Q: Which surface of the target, the ethyl tert-butyl ether degradation protein EthD from Pseudomonadota, does this 91-residue minibinder cover?

Target: MLKQIVLLKRRPGMTMEEFKDYYENVHSKLGEKYMPLARRYFRRYVCPEPNPITRQVEELDFDVVMEIWWDSREDFESTMESIGSGEIHRLFVEDEKKIFDRHSNRVFTVEEKESVMDRSWEGC

Starting binder: RLTVDELKEAYKAAPPSERSEVVRQAREVFEELIEELREVKASGEATEEEKEDALDETYSFGESFLLFLKRNNSPDAPEFSRLFDSFQRSQ

Co-folded model of the target and the binder:
């Protein structure tokens, strides 16, 4: 499983309500239409918590953690080739200009390490 | 100027012995885009958005064609990859 993560910030002047509405009803529909090989497609809207040092709830550099899960790098690269140029690419770029502060976008994949958590010790 | 999609179609339509010539044409287009991007950045007249759009056009061409070559197991993919990597580092 390849997990693509994108940190995204709403366009200046948008409220979070406007941002979520546009993303869920307009922009995400492009991804649904043009990314048929994606296994999962998430928009994880950020709920800020107090900074663990300053104790203040501060503005973060992103409003959503977007994730696309691919079964393989081949599926990811096939999709990037198909949507990464020409008319489909222009469609994505023009829609991104309407919703995001595009300079704030951060794109990466992750190497995932998972702990096995033992919650049963208190019952023994 | 040929688009990335026209070059992909030309590649697929060409017999194997002629495919390297299609890749050479794609390299010429990519090098033209790189030079045009350099000119836009240097002009003093271009807005930041115009510079960003020019970069996107150049980057998207190079990336899409490189991925196409890799997916088609092209023997020219490593050379194109070096050109793309060189472009990327110059940004």
């Amino acid at each position: 499983m390849l997990k693509q993560i994108v940190l995204l910030k709403r366009r200046p002047g948008m409220t979070m309500e406007e941002f979520k509405d546009y993303y869920e009803n307009v922009h995400s529909k492009l991804g649904e239409k043009y990314m048929p090989l994606a296994r999962r497609y998430f928009r994880r809207y950020v709920c800020p918590e107090p900074n663990p040092i300053t104790r203040q709830v501060e503005e973060l550099d992103f409003d959503v953690v977007m994730e696309i899960w691919w079964d393989s790098r081949e599926d990811f690269e096939s999709t990037m080739e198909s949507i990464g140029s020409g008319e489909i690419h222009r469609l994505f770029v023009e829609d991104e200009k309407k919703i995001f502060d595009r300079h704030s976008n951060r794109v990466f994949t992750v190497e995932e390490k998972e702990s096995v958590m033992d919650r049963s010790w208190e019952g023994c | 100027r040929l688009t990335v999609d026209e070059l992909k179609e030309a590649y697929k339509a060409a017999p194997p012995s002629e495919r390297s010539e299609v890749v050479r044409q794609a390299r010429e287009v990519f090098e033209e885009l790189i030079e045009e991007l350099r000119e836009v950045k240097a002009s003093g007249e271009a807005t930041e958005e115009e510079k960003e759009d020019a970069l996107d056009e150049t980057y998207s061409f190079g990336e899409s064609f490189l991925l196409f070559l890799k997916r088609n197991n092209s023997p020219d993919a490593p050379e194109f990859s070096r050109l793309f990597d060189s472009f990327q580092r110059s940004q």

A: A mostly helical patch running from EthD's Glu77 to His103. The binder lays its third helix along it, with help from its first. The structures and binding effects described here, however plausible, are computed rather than measured.

Q: In the first trial, could changing the binder's valine 4 to threonine and serine 60 to glycine weaken the interaction?

A: Unlikely; it is predicted to strengthen. Thr4 hydrogen-bonds to target Ser85, which valine only grazed. Gly60 gives up serine's contact with target His89 and brushes Gly84 and Ser85. Either replacement could be responsible, and the pair becomes the current lead, on which the next trial builds.

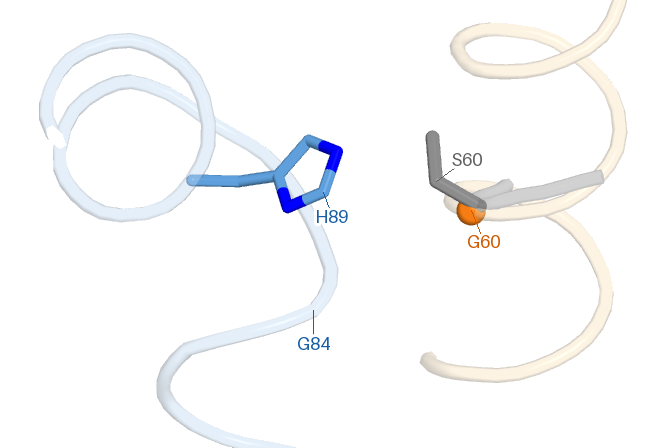
Serine 60 to glycine near target Gly84 and His89, with the old side chain gray, the new orange and target residues blue. Throughout, dashed lines are the polar contacts of just the one model drawn; only those that persist from model to model count as bonds in the text.

Q: Is glutamate 52 to aspartate with serine 64 to threonine better, worse or a tie?

A: Better, by prediction, and both stay. Asp52 keeps the hydrogen bond to target His103. Thr64 keeps the one to target Ser85 and trades a bond to Glu81's backbone for packing against Glu81, Gly84 and Ser85, plausibly through its extra methyl group.

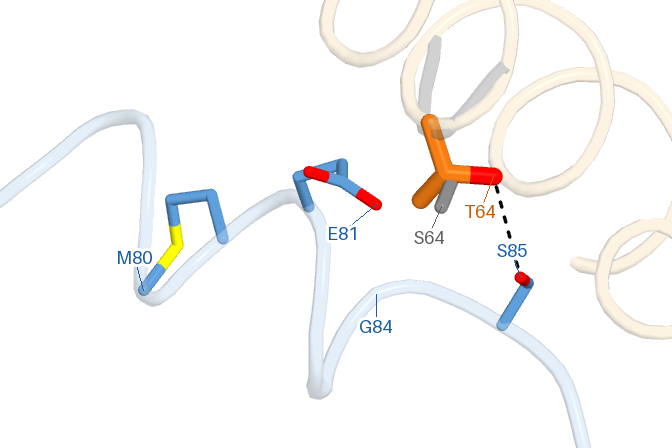
Serine 64 to threonine, with target Met80, Glu81, Gly84 and Ser85.

Q: Glutamate 63 to arginine and leucine 66 to methionine: good idea or bad?

A: Good; predicted affinity rises, so both carry forward. Arg63's long side chain reaches target Met80, where glutamate had no lasting contact, though binder Thr64 loses touch with target Gly84. Position 66 stays off the interface.

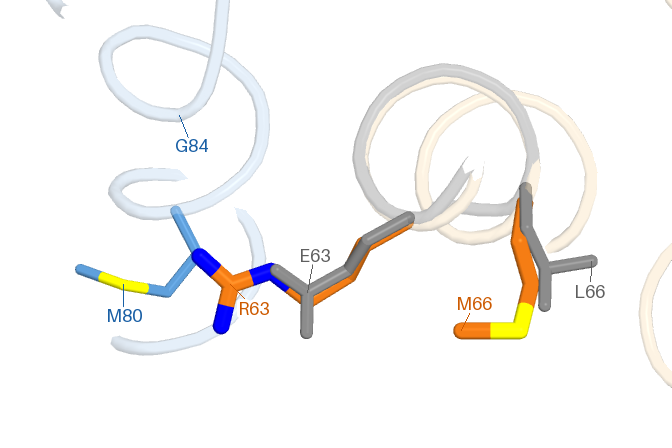
Glutamate 63 to arginine and leucine 66 to methionine, with target Met80 and Gly84.

Q: With aspartate 56 to histidine and leucine 67 to arginine, is binding tightened or loosened?

A: Greatly loosened in the prediction, with no reliable placement for the binder. Asp56 hydrogen-bonded to target His89, and Leu67 nestled against target Glu77, Met80 and Glu81. Disturbing either could account for it.

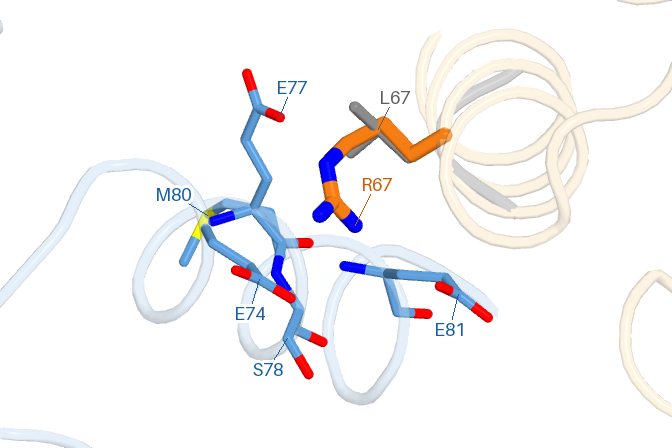
Leucine 67 to arginine, overlaid on the earlier pose, near target Glu77, Met80 and Glu81.

Q: What's the verdict on glutamate 9 to alanine and threonine 64 to serine?

A: Unfavorable, with weaker predicted binding. Position 9 makes no lasting contact either way. Ser64 exchanges packing against target Glu81 for a backbone hydrogen bond, suggesting that threonine's methyl is worth more.

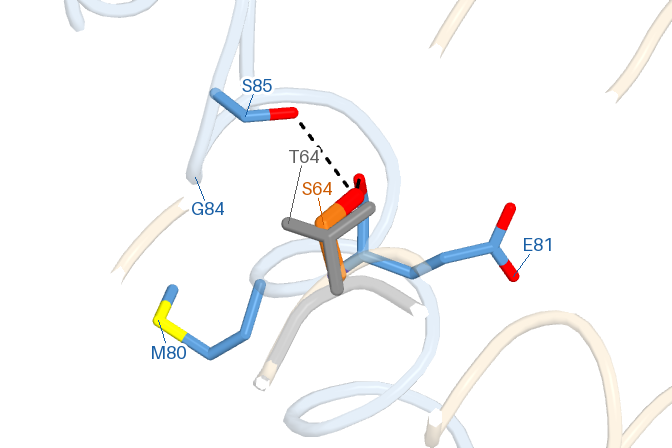
Threonine 64 to serine, with target Met80, Glu81, Gly84 and Ser85.

Q: With glutamate 39 to alanine and serine 86 to alanine, does the binder hold on as well as before?

A: Yes, about as well, as modelled. Neither position engages EthD before or after, and the current lead stays unchanged.

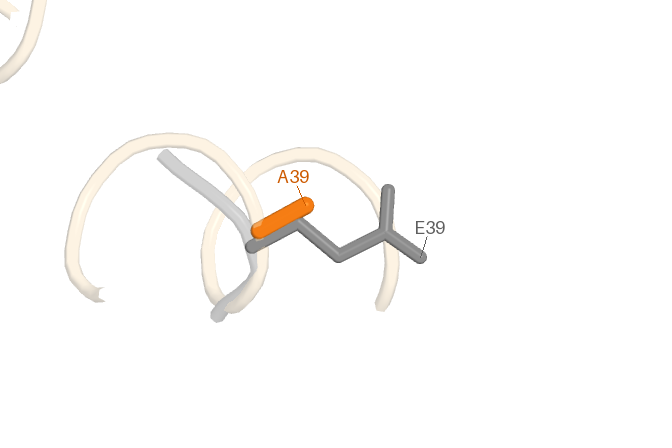
Glutamate 39 to alanine, with no target residue close enough to draw.

Q: Could aspartate 52 to proline and arginine 71 to lysine weaken the interaction?

A: Yes, that is the prediction. Pro52 loses the hydrogen bond to target His103 and may distort its helix, since nearby Glu49 also lets go of target Lys97. Lys71 hydrogen-bonds to target Ser78 but lacks arginine's salt bridge to Glu81.

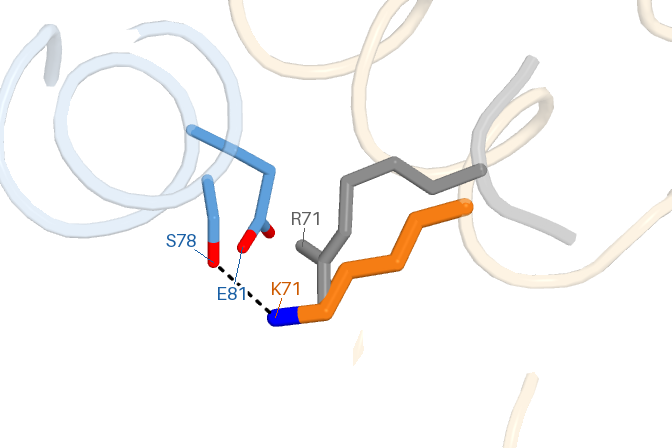
Arginine 71 to lysine, with target Ser78 and Glu81.

Q: Better, worse or a tie for glutamate 49 to glutamine with aspartate 53 to phenylalanine?

A: Far worse, as computed, with no trustworthy bound arrangement. Both acids formed salt bridges with target Lys97, so removing their charges probably removes an anchor.

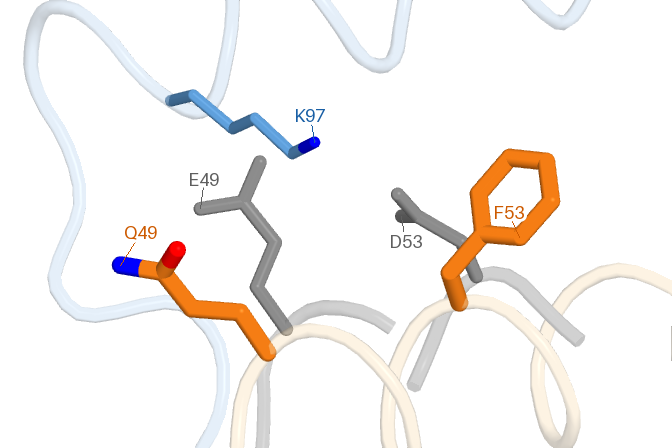
Glutamate 49 to glutamine and aspartate 53 to phenylalanine, with target Lys97.

Q: Is aspartate 52 to glutamate with threonine 64 to serine a good idea?

A: A bad one; predicted binding drops sharply. Glu52 still hydrogen-bonds to target His103 and adds packing there, while Ser64 again swaps packing against target Glu81 for a backbone bond. These contacts hardly explain so large a drop.

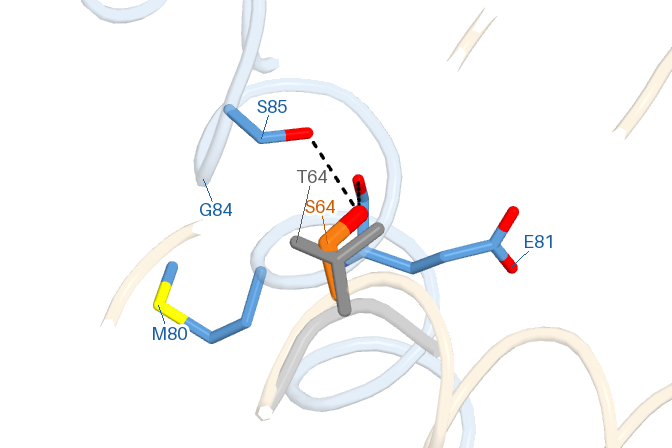
Threonine 64 to serine beside target Met80, Glu81, Gly84 and Ser85.

Q: Do glycine 60 to histidine and threonine 64 to leucine tighten or loosen binding?

A: They are expected to loosen it greatly, and the binder's position becomes uncertain. Leucine cannot hydrogen-bond to target Ser85 as threonine did, and both larger side chains may crowd this close approach.

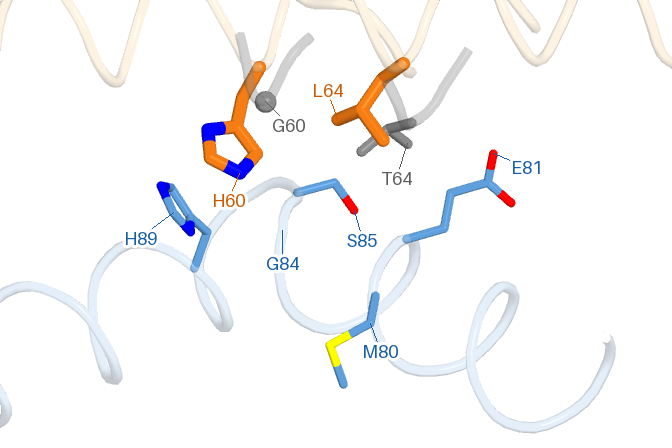
Glycine 60 to histidine and threonine 64 to leucine, near target Gly84, Ser85 and His89.

Q: And the verdict on glycine 60 to valine with threonine 64 to isoleucine?

A: Very unfavorable, with much weaker predicted binding. Val60 touches target Gly84 and His89, and Ile64 target Glu81 and Gly84. But binder positions 4 and 64 lose their hydrogen bonds to target Ser85, and a new one from binder Asp5 apparently cannot compensate.

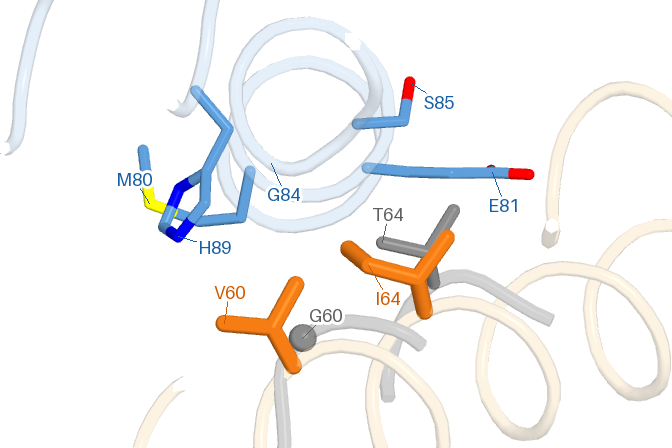
Glycine 60 to valine and threonine 64 to isoleucine, near target Gly84, Ser85 and His89.

Q: Does the binder hold on as well with arginine 38 to glutamine, phenylalanine 68 to tyrosine and alanine 77 to leucine?

A: Even better, by prediction, so all three enter the current lead. Tyr68 rests against target Glu81 as phenylalanine did, and the other two make no lasting contact. Elsewhere, binder Lys70 gains a salt bridge to target Glu77 and binder Asp52 adds packing against target His103. That may outweigh Lys8 losing a hydrogen bond to target Glu81's backbone and Arg71 leaving target Ser78, but no single replacement can be credited.

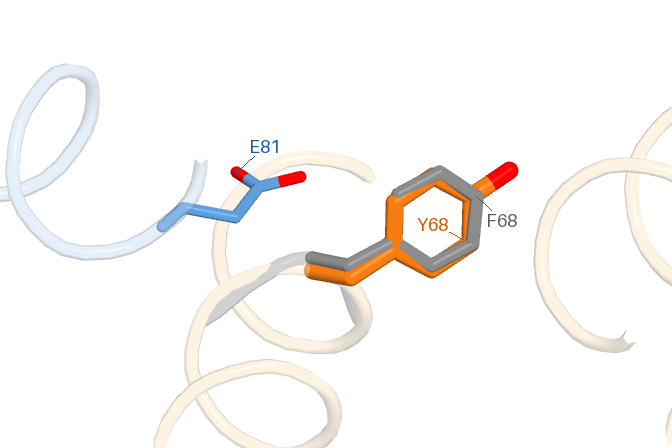
Phenylalanine 68 to tyrosine, with target Glu81.

Q: Could aspartate 52 to glutamate and asparagine 73 to glycine weaken the interaction?

A: Yes, weakening is expected. Glu52 keeps the hydrogen bond to target His103 but loses the packing, so the shorter acid may fit better. Gly73, off the interface, might also make its loop too flexible.

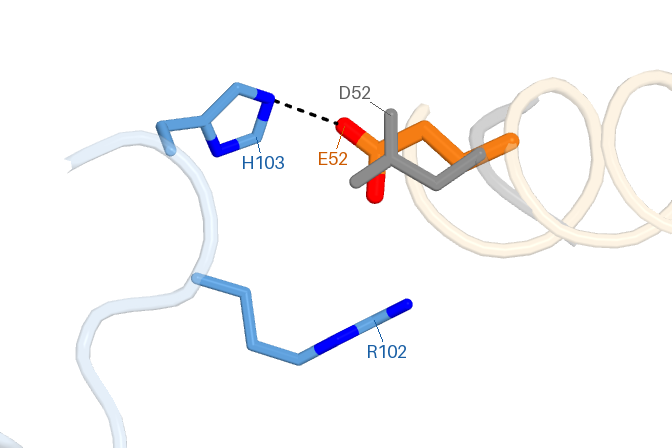
Aspartate 52 to glutamate, with target Arg102 and His103.

Q: Aspartate 52 to asparagine and threonine 64 to tyrosine: better, worse or a tie?

A: Far worse in the prediction, with no dependable pose. Tyrosine is probably too bulky for threonine's place beside target Glu81 and Ser85, while asparagine removes the charge facing target His103.

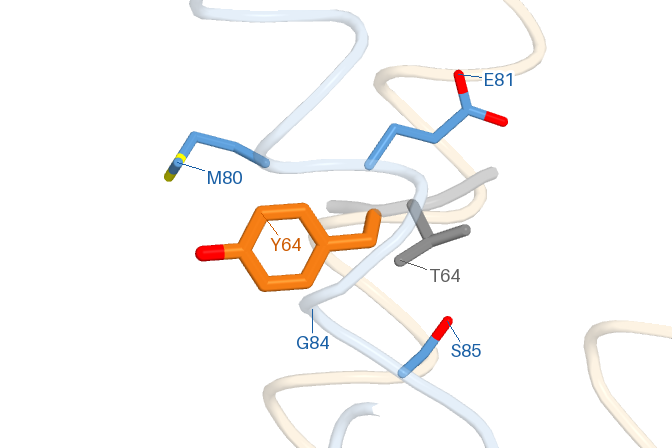
Threonine 64 to tyrosine, with target Met80, Glu81, Gly84 and Ser85.

Q: Lysine 8 to histidine and tyrosine 68 to phenylalanine: good idea or bad?

A: Bad; predicted binding drops. Both still touch target Glu81, but the shorter, mostly neutral His8 lacks lysine's salt bridge. The binder also loses Thr4's hydrogen bond to target Ser85 and Asp52's packing against target His103, though its Thr64 gains contact with target Gly84.

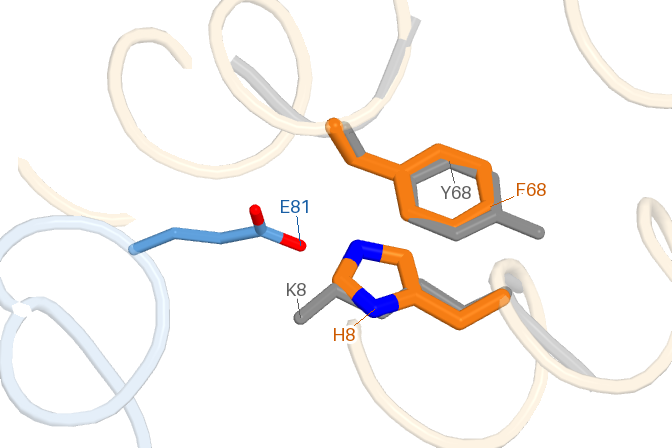
Lysine 8 to histidine and tyrosine 68 to phenylalanine, with target Glu81.

Q: With aspartate 56 to leucine and tyrosine 68 to methionine, is binding tightened or loosened?

A: Much loosened, as modelled. Met68 still lies against target Glu81, but Leu56 only skims target His89, Val93 and Arg102, making its lost hydrogen bond to His89 the likelier cause. Binder Asp53 gains a salt bridge to target Arg102 but nears the like-charged Glu94, and binder Thr4 loses its bond to target Ser85.

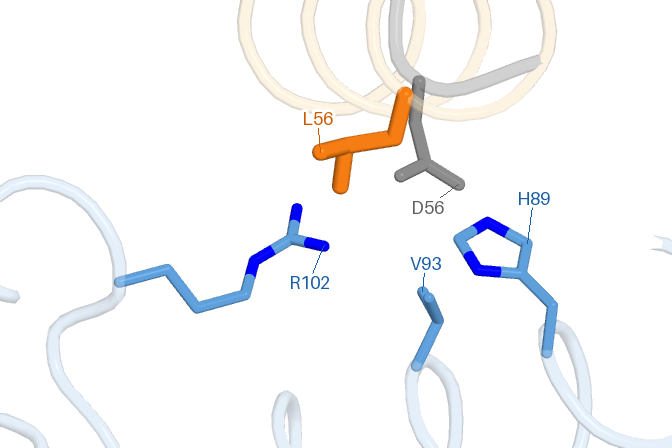
Aspartate 56 to leucine, with target His89, Val93 and Arg102.

Q: Which design comes out best?

A: The one from the twelfth trial, which also carries the replacements from the first three. It has a confidently modelled interface and is predicted to bind far better than the start.

Final binder: RLTTDELKEAYKAAPPSERSEVVRQAREVFEELIEELQEVKASGEATEEEKDDALDETYGFGRTFMLYLKRNNSPDLPEFSRLFDSFQRSQ

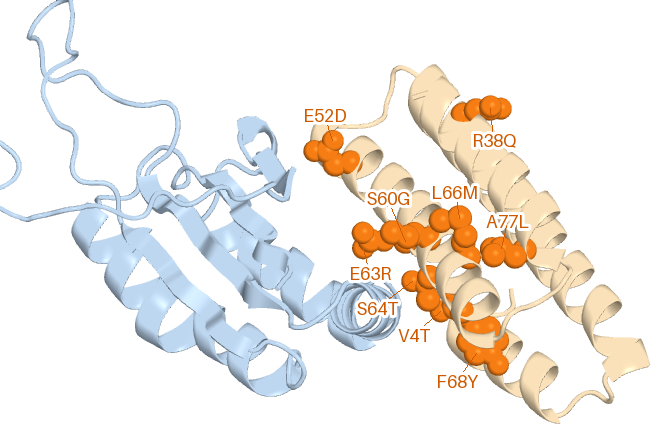
The final complex, with the target pale blue, the binder pale orange and side chains that differ from the start as orange spheres.

Q: What does this target want from a binder?

A: The predictions favor matching charges. Basic side chains at binder positions 8, 70 and 71 meet target Glu81 and Glu77, and acids at binder positions 49 and 53 meet target Lys97. Binder aspartates 52 and 56 hydrogen-bond to target His103 and His89, while the binder's Arg63, Leu67 and Tyr68 supply packing around target Met80 and Glu81.

Near target Gly84 and Ser85, they favor small binder residues: glycine at 60 and hydrogen-bonding threonines at 4 and 64. They disfavor bulk at 60 and 64, removal of the interface acids, and glutamate or proline at 52. Because the replacements come in groups, each single-position preference remains an inference.